# Mutating a nanobody against a Sebaldella DUF2188 protein

A glutamate on a helix of the target, a DUF2188 domain-containing protein from Sebaldella, makes hydrogen bonds with the backbone of three consecutive residues of our starting nanobody. We will change the nanobody around this site and follow its contacts. Every structure here is a prediction, and every effect on binding is computed from those structures, not measured.

Target sequence (possibly one domain of the protein): MGINQHVILEDEEWQVKGDGNMQATKVFDSQEEAVSYAKEISTYEKSKLIIHDEDGEICKKYDYMKEPQ

Starting nanobody: QVQLVESGGGSVQAGGSLRLSCAASGRTDITVLMAWFRQAPGKERENVAVILTRIGATYYAESVKGRFTISRDNAKNTVYLQMNSLKPEDTAVYYCAAYAVDDSYDVSYGVTLYWGQGTQVTVSS

The predicted pose of the binder on its target:
């Protein structure tokens, strides 16, 4: 079980952050790029991906914790 | 749908090398990572190596670390497994796997795992 990942806009950058981490793992110019990056981490880690919009509100969640059937 | 075709298997003496290829086609745009697995007779299928599609990070089983290298050719949607210093214990059917996420409308479905049909690797003493 891995750490859940967040895609969030902070300091004018789209950041990928793990739960409980204060520092971004990676930053991007767009939400789309950050999401593409975070999906791979969450899939490998078998964790959730929480995506925030420009206002900081959660707008999507992906649950990669489940095993494929 | 993702289709995977492995090639490059065969017989080799211990200490030899082989290079496996896995050509992916179909919905490769939704593939988030690719992996090699192997299954020896009487054993469970085990992960050997993983490559993250965009990030490019690689991960290896301890038993193959330093001997095997996974790599990817983005232009051909092809993943490779370079196997060096082969041992009889590496004898197995090797499977390519693709982990795909189609999340265009709904985030509840998780990951779909696609498999190739496998390629035999035999390492003799």
């Amino acid at each position: 079980m891995g750490i859940n990942q967040h895609v969030i806009l902070e300091d004018e950058e789209w950041q990928v952050k793990g739960d409980g981490n204060m520092q971004a793992t990676k930053v991007f110019d767009s939400q789309e790029e950050a999401v593409s990056y975070a999906k791979e981490i969450s899939t490998y880690e078998k964790s959730k991906l929480i995506i925030h919009d420009e206002d900081g509100e959660i707008c999507k969640k992906y649950d990669y914790m489940k095993e494929p059937q | 749908q993702v289709q995977l075709v492995e090639s490059g298997g065969g017989s080799v003496q211990a200490g030899g090398s082989l290079r496996l290829s896995c050509a992916a086609s179909g919905r490769t745009d939704i593939t988030v990572l690719m992996a090699w697995f192997r299954q020896a007779p009487g054993k469970e299928r085990e992960n050997v190596a993983v490559i993250l599609t965009r990030i490019g990070a690689t991960y290896y089983a301890e038993s193959v670390k330093g001997r095997f290298t996974i790599s990817r050719d983005n232009a051909k949607n092809t993943v490779y497994l370079q196997m060096n210093s082969l041992k009889p214990e590496d004898t197995a059917v090797y499977y390519c796997a693709a982990y795909a996420v189609d999340d265009s409308y709904d985030v509840s479905y998780g990951v779909t795992l696609y498999w190739g049909q496998g390629t035999q690797v035999t390492v003799s003493s």

Numbering runs sequentially along each chain, not by an antibody scheme. The glutamate is target E40, held by nanobody residues 53 to 55 in CDR2. On the same helix, target T43 and Y44 meet nonpolar and aromatic nanobody side chains, while target K39 forms a salt bridge with D103 in CDR3. Each trial mutates the working design, the best one so far.

## Trial 1: R54F

We begin with R54F in CDR2, which leaves predicted binding about the same. The arginine rests against target S36. The phenylalanine keeps that contact and adds target Y37. Both bond to target E40 through the backbone, so the positive charge appears dispensable. The working design keeps R54.

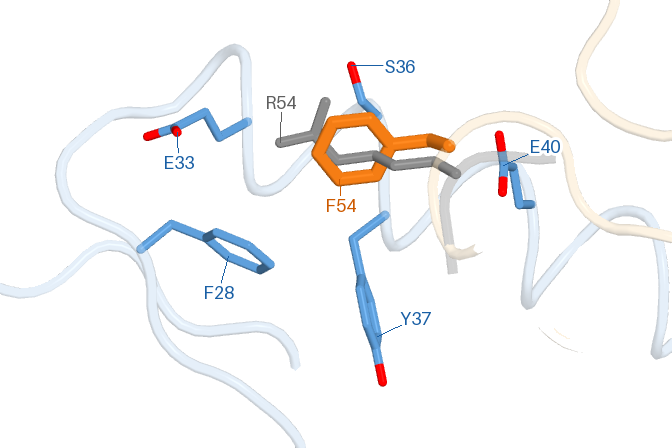
R54F near target F28, E33, S36, Y37 and E40, with the old side chain in gray, the new one in orange and target residues in blue. Throughout, dashed lines are the polar contacts of just the one model drawn; the text counts only contacts that most of the models share.

## Trial 2: L33F

Versus the working design, L33F in CDR1 is predicted to bind better. Both side chains lie against target T43 and Y44, but a broad aromatic ring may cover this patch more fully. Other contacts shift too: nanobody Y99 moves from target T43 to P68, and nanobody V111 gains a backbone hydrogen bond with target Q69. F33 is carried forward.

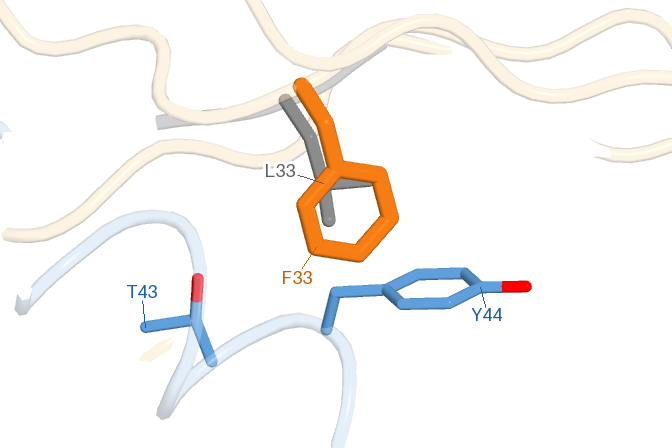
L33F beside target T43 and Y44.

## Trial 3: D103N and L113E

The nanobody with D103N and L113E, both in CDR3, is a much weaker predicted hit. Neutralizing D103 removes the salt bridge to target K39. The backbone bonds from nanobody L113 and V111 to target Q69 also disappear, and neither new residue holds a steady contact. Either mutation could be responsible, and we keep neither.

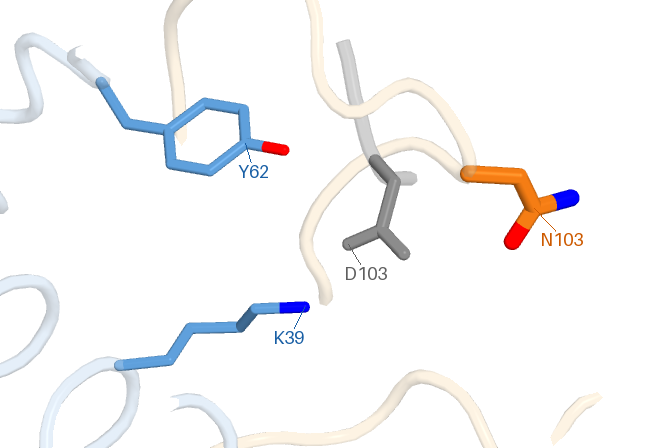
D103N with target K39 and Y62.

## Trial 4: V32H, S108Y and V111L

Here V32H, S108Y and V111L are examined together, and predicted binding falls sharply. In the working design, V32 in CDR1 nestles against target K39, E40 and T43. In CDR3, V111 meets target T43 and P68, while S108 only grazes target D63 and Y64. All three replacements are larger, so crowding is plausible, but the variant has no reliable pose to inspect. It is set aside.

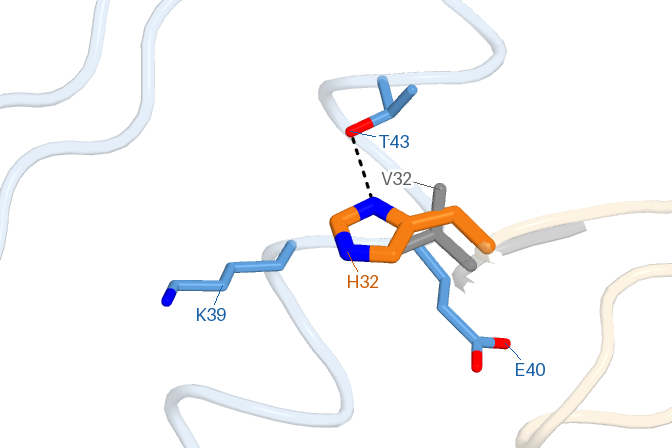
V32H among target K39, E40 and T43.

## Trial 5: F33L, Y105P and Y109N

Compared with the working design, the combination of F33L, Y105P and Y109N is expected to bind worse. L33 still touches target T43 and Y44. In CDR3, position 105 has no steady contact either way, and N109 settles against target Y62. Undoing L33F is a likely cost, although proline could also constrain the loop. The working design stays.

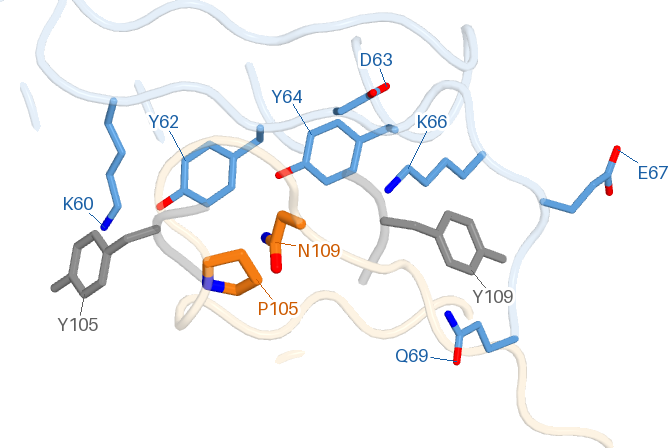
Y109N and Y105P near target K60, Y62, D63, Y64 and K66.

## Trial 6: Y109N

With Y109N alone, the nanobody is a comparable predicted hit. The tyrosine only brushes target D63 and K66, and the asparagine brushes D63, so there is little to lose. This points to F33L, Y105P or both as the cause of the previous decline. Y109 remains in the working design.

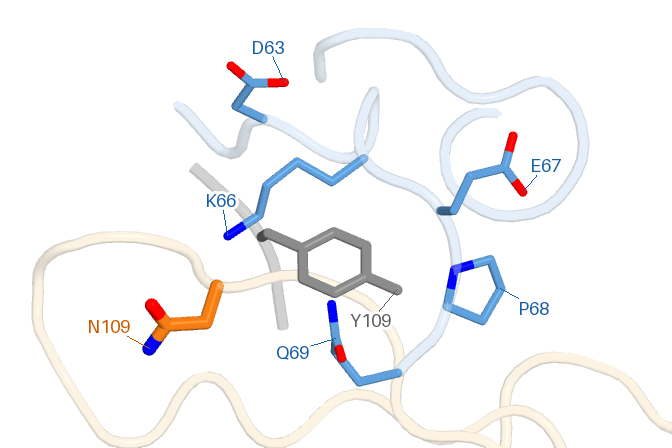
Y109N near target D63, K66 and Q69.

## Trial 7: G110T

G110T in CDR3 greatly diminishes predicted binding. The glycine has no steady target contact, and the threonine hardly reaches target Q69, so contacts do not explain the drop. Glycine allows backbone angles that other residues resist, and the loop may need that freedom. We keep G110.

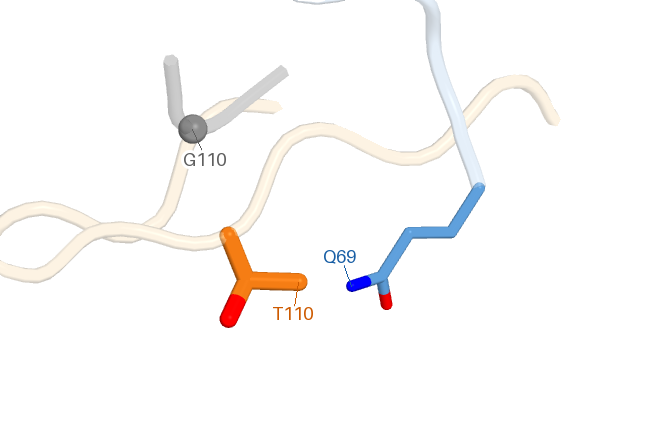
G110T beside target Q69.

## Trial 8: Y99R and S108V

Versus the working design, Y99R with S108V is predicted to bind far worse. Of these CDR3 residues, Y99 rests on target P68, a favorable pairing of aromatic ring and proline, while S108 skims target D63 and Y64. Arginine may suit that proline poorly, or branched valine may disturb the loop. No dependable pose emerges to distinguish these ideas, and both mutations are dropped.

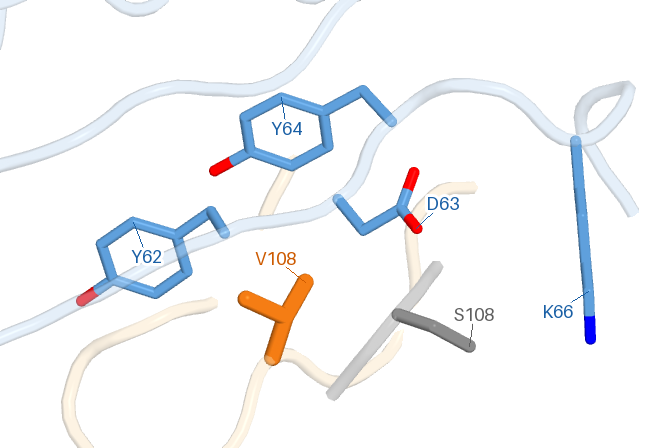
S108V, with the variant laid onto the earlier design's pose, near target Y62, D63, Y64 and K66.

## Trial 9: T53V and R54F

The nanobody with T53V and R54F is a stronger predicted hit. Both CDR2 positions keep their backbone bonds to target E40. Where arginine lay against only target S36, F54 now spreads across target F28, E33, S36, Y37 and E40.

R54F made little difference in trial 1, so valine may help seat the ring. However, that trial also lacked F33, and T53V is not tested alone. Both mutations join the working design.

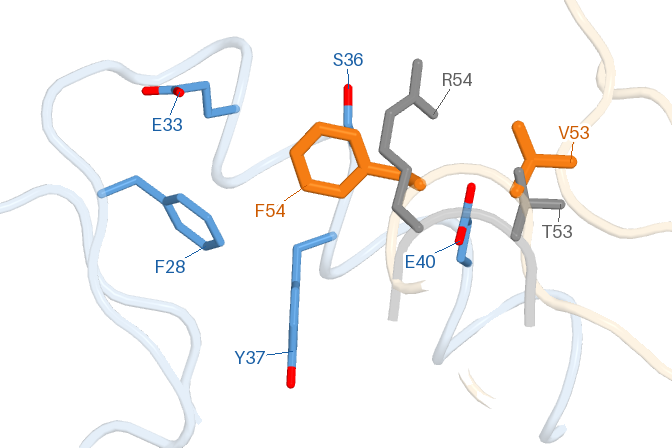
R54F and T53V with target F28, E33, S36, Y37 and E40.

## Trial 10: G110L

Next comes G110L, and predicted binding is greatly reduced. The glycine now grazes target Y64, whereas leucine grazes target Q69. Nanobody L113 loses its backbone bond to Q69, and new contacts elsewhere do not compensate. Two different side chains have fared badly here, suggesting that the shape of CDR3 depends on glycine. G110 stays.

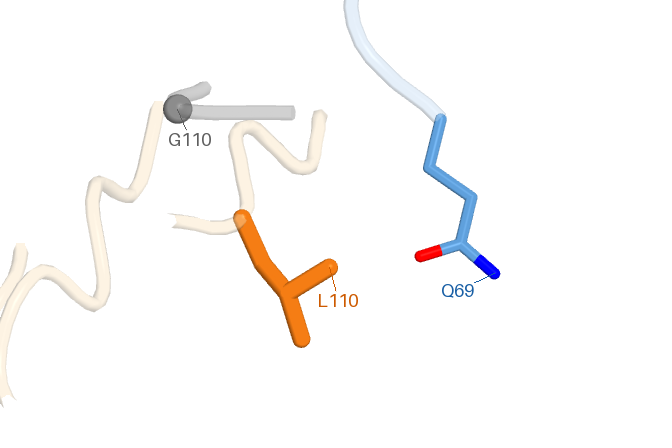
G110L near target Q69, with the old binder laid onto the new pose.

## Trial 11: V53Y and D106R

Relative to the working design, V53Y with D106R is expected to bind worse. Y53 preserves the backbone bond to target E40. In CDR3, D106 has no steady contact, whereas R106 reaches target I58, C59 and K61, and its neighbors gain hydrogen bonds to target K61 and Y62. These additions do not explain the decline. A strained loop or an oversized residue at 53 might. Neither mutation is kept.

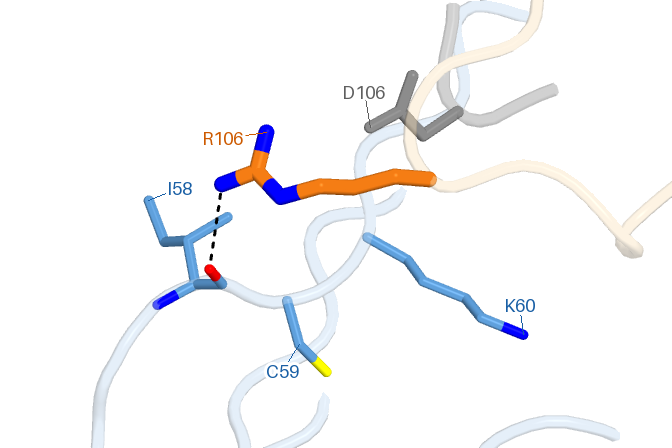
D106R near target I58, C59 and K60, with the old binder laid onto the new pose.

## Trial 12: F33W and L52I

The nanobody with F33W and L52I is a much weaker predicted hit. F33 in CDR1 and L52 in CDR2 both press on target Y44. Tryptophan adds bulk and isoleucine moves a branch closer to the backbone, so either could spoil a close fit. The variant's pose is too uncertain to tell, and the working design is unchanged.

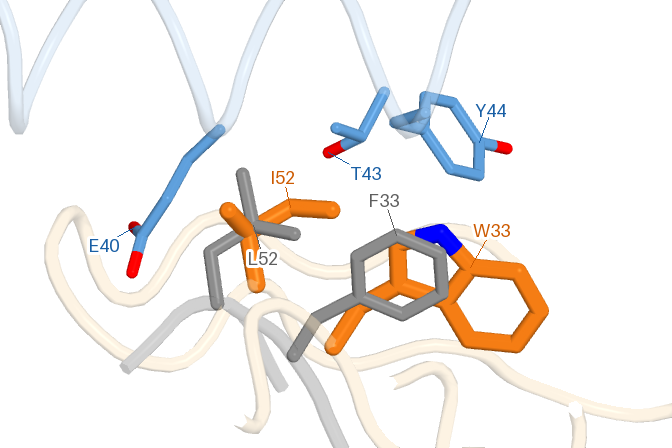
F33W and L52I with target E40, T43 and Y44.

## Trial 13: I55A, A57I and Y109N

Here I55A, A57I and Y109N are combined, and predicted binding improves. Shrinking position 55 gives up side-chain packing on target E40 and I41 but retains the Y37 contact and the backbone bond to E40. Position 57, previously without a steady contact, now reaches target Y37 as well. Nanobody L52 gains packing on target E40 as F54 loses it.

N109 has no steady contact and was neutral earlier, so the benefit probably comes from redistributing bulk in CDR2. All three mutations are carried forward.

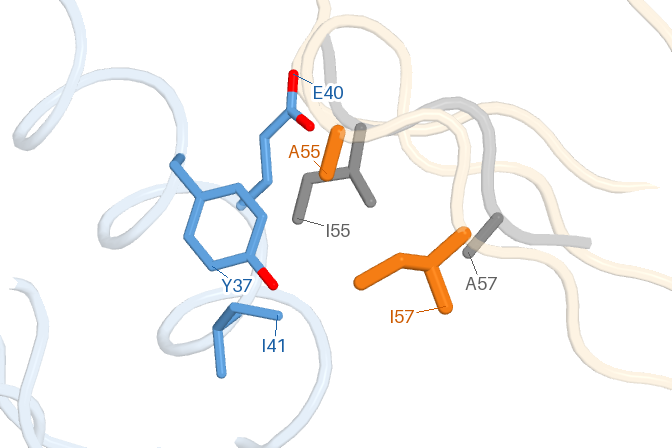
I55A and A57I beside target Y37, E40 and I41.

## Trial 14: A55N

Versus the working design, A55N is predicted to bind far worse. Asparagine keeps alanine's contacts with target Y37 and E40, but nanobody I57 loses its hold on Y37. A polar amide may sit poorly where both alanine and isoleucine have been accommodated, and may displace its neighbor. We keep A55.

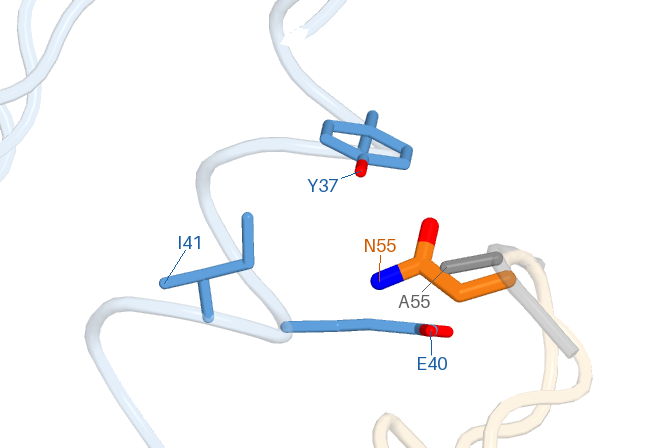
A55N beside target Y37, E40 and I41.

## Trial 15: F33L and Y59F

The nanobody with F33L and Y59F is a weaker predicted hit. L33 still meets target T43 and Y44, and F59 in CDR2 still meets Y44, but nanobody L52 loses contact with that ring. The result fits the earlier preference for F33, though removing the Y59 hydroxyl may contribute. Both mutations are discarded.

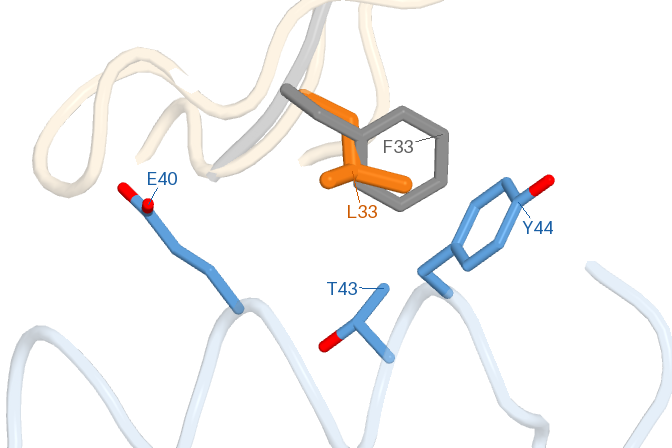
F33L with target E40, T43 and Y44.

## Trial 16: L52N and T112N

With L52N and T112N, predicted binding is sharply diminished. L52 in CDR2 packs against target E40 and Y44, while T112 in CDR3 hardly touches target Q69. Putting a polar group into the cluster around Y44 seems the likelier cost, but the mutations are not separated and the pose is unreliable. Neither is kept.

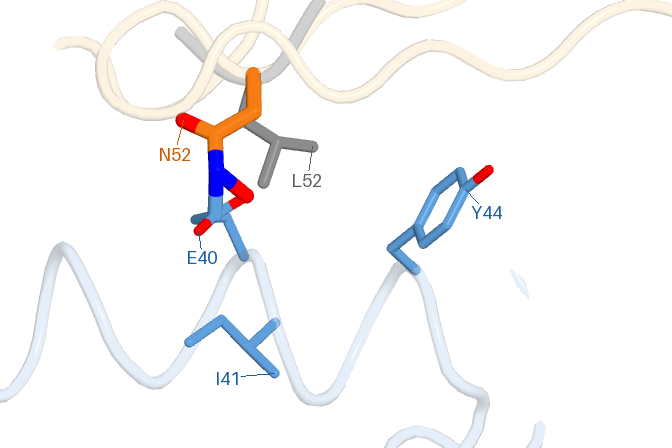
L52N near target E40, I41 and Y44.

## The resulting design

The best design comes from trial 13 and carries L33F, T53V, R54F, I55A, A57I and Y109N. It is predicted to bind far better than the starting nanobody, and its interface is modelled with confidence.

Final sequence: QVQLVESGGGSVQAGGSLRLSCAASGRTDITVFMAWFRQAPGKERENVAVILVFAGITYYAESVKGRFTISRDNAKNTVYLQMNSLKPEDTAVYYCAAYAVDDSYDVSNGVTLYWGQGTQVTVSS

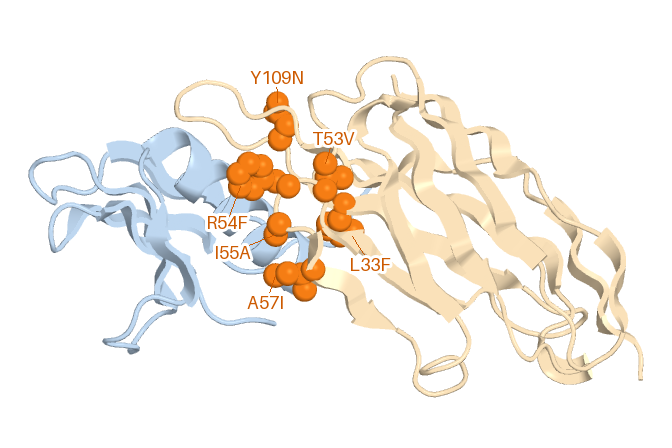
The whole final complex, with the target in pale blue, the nanobody in pale orange and side chains that differ from the start as orange spheres.

## What this target wants from a binder

The predictions favor a CDR2 whose backbone at positions 53 to 55 bonds to target E40, with nonpolar side chains along the adjoining helix face. The preferred arrangement has valine at 53, phenylalanine at 54, and a small alanine at 55 paired with isoleucine at 57. The last three all meet target Y37.

Around target T43 and Y44, the models favor a snug hydrophobic cluster of nanobody V32, F33, V50, L52 and Y59. Phenylalanine over leucine at 33 is the best-isolated gain.

In CDR3, the favored design keeps an acidic D103 opposite target K39. Nanobody Y99, V111 and L113 surround target P68, and the latter two make backbone bonds to target Q69. Position 109 tolerates tyrosine or asparagine.

The predictions argue most directly against replacing G110 or placing asparagine at 55. Evidence from combined mutations also cautions against enlarging residues 32, 33, 53, 108 or 111, altering L52, neutralizing D103, or adding charge beside target P68.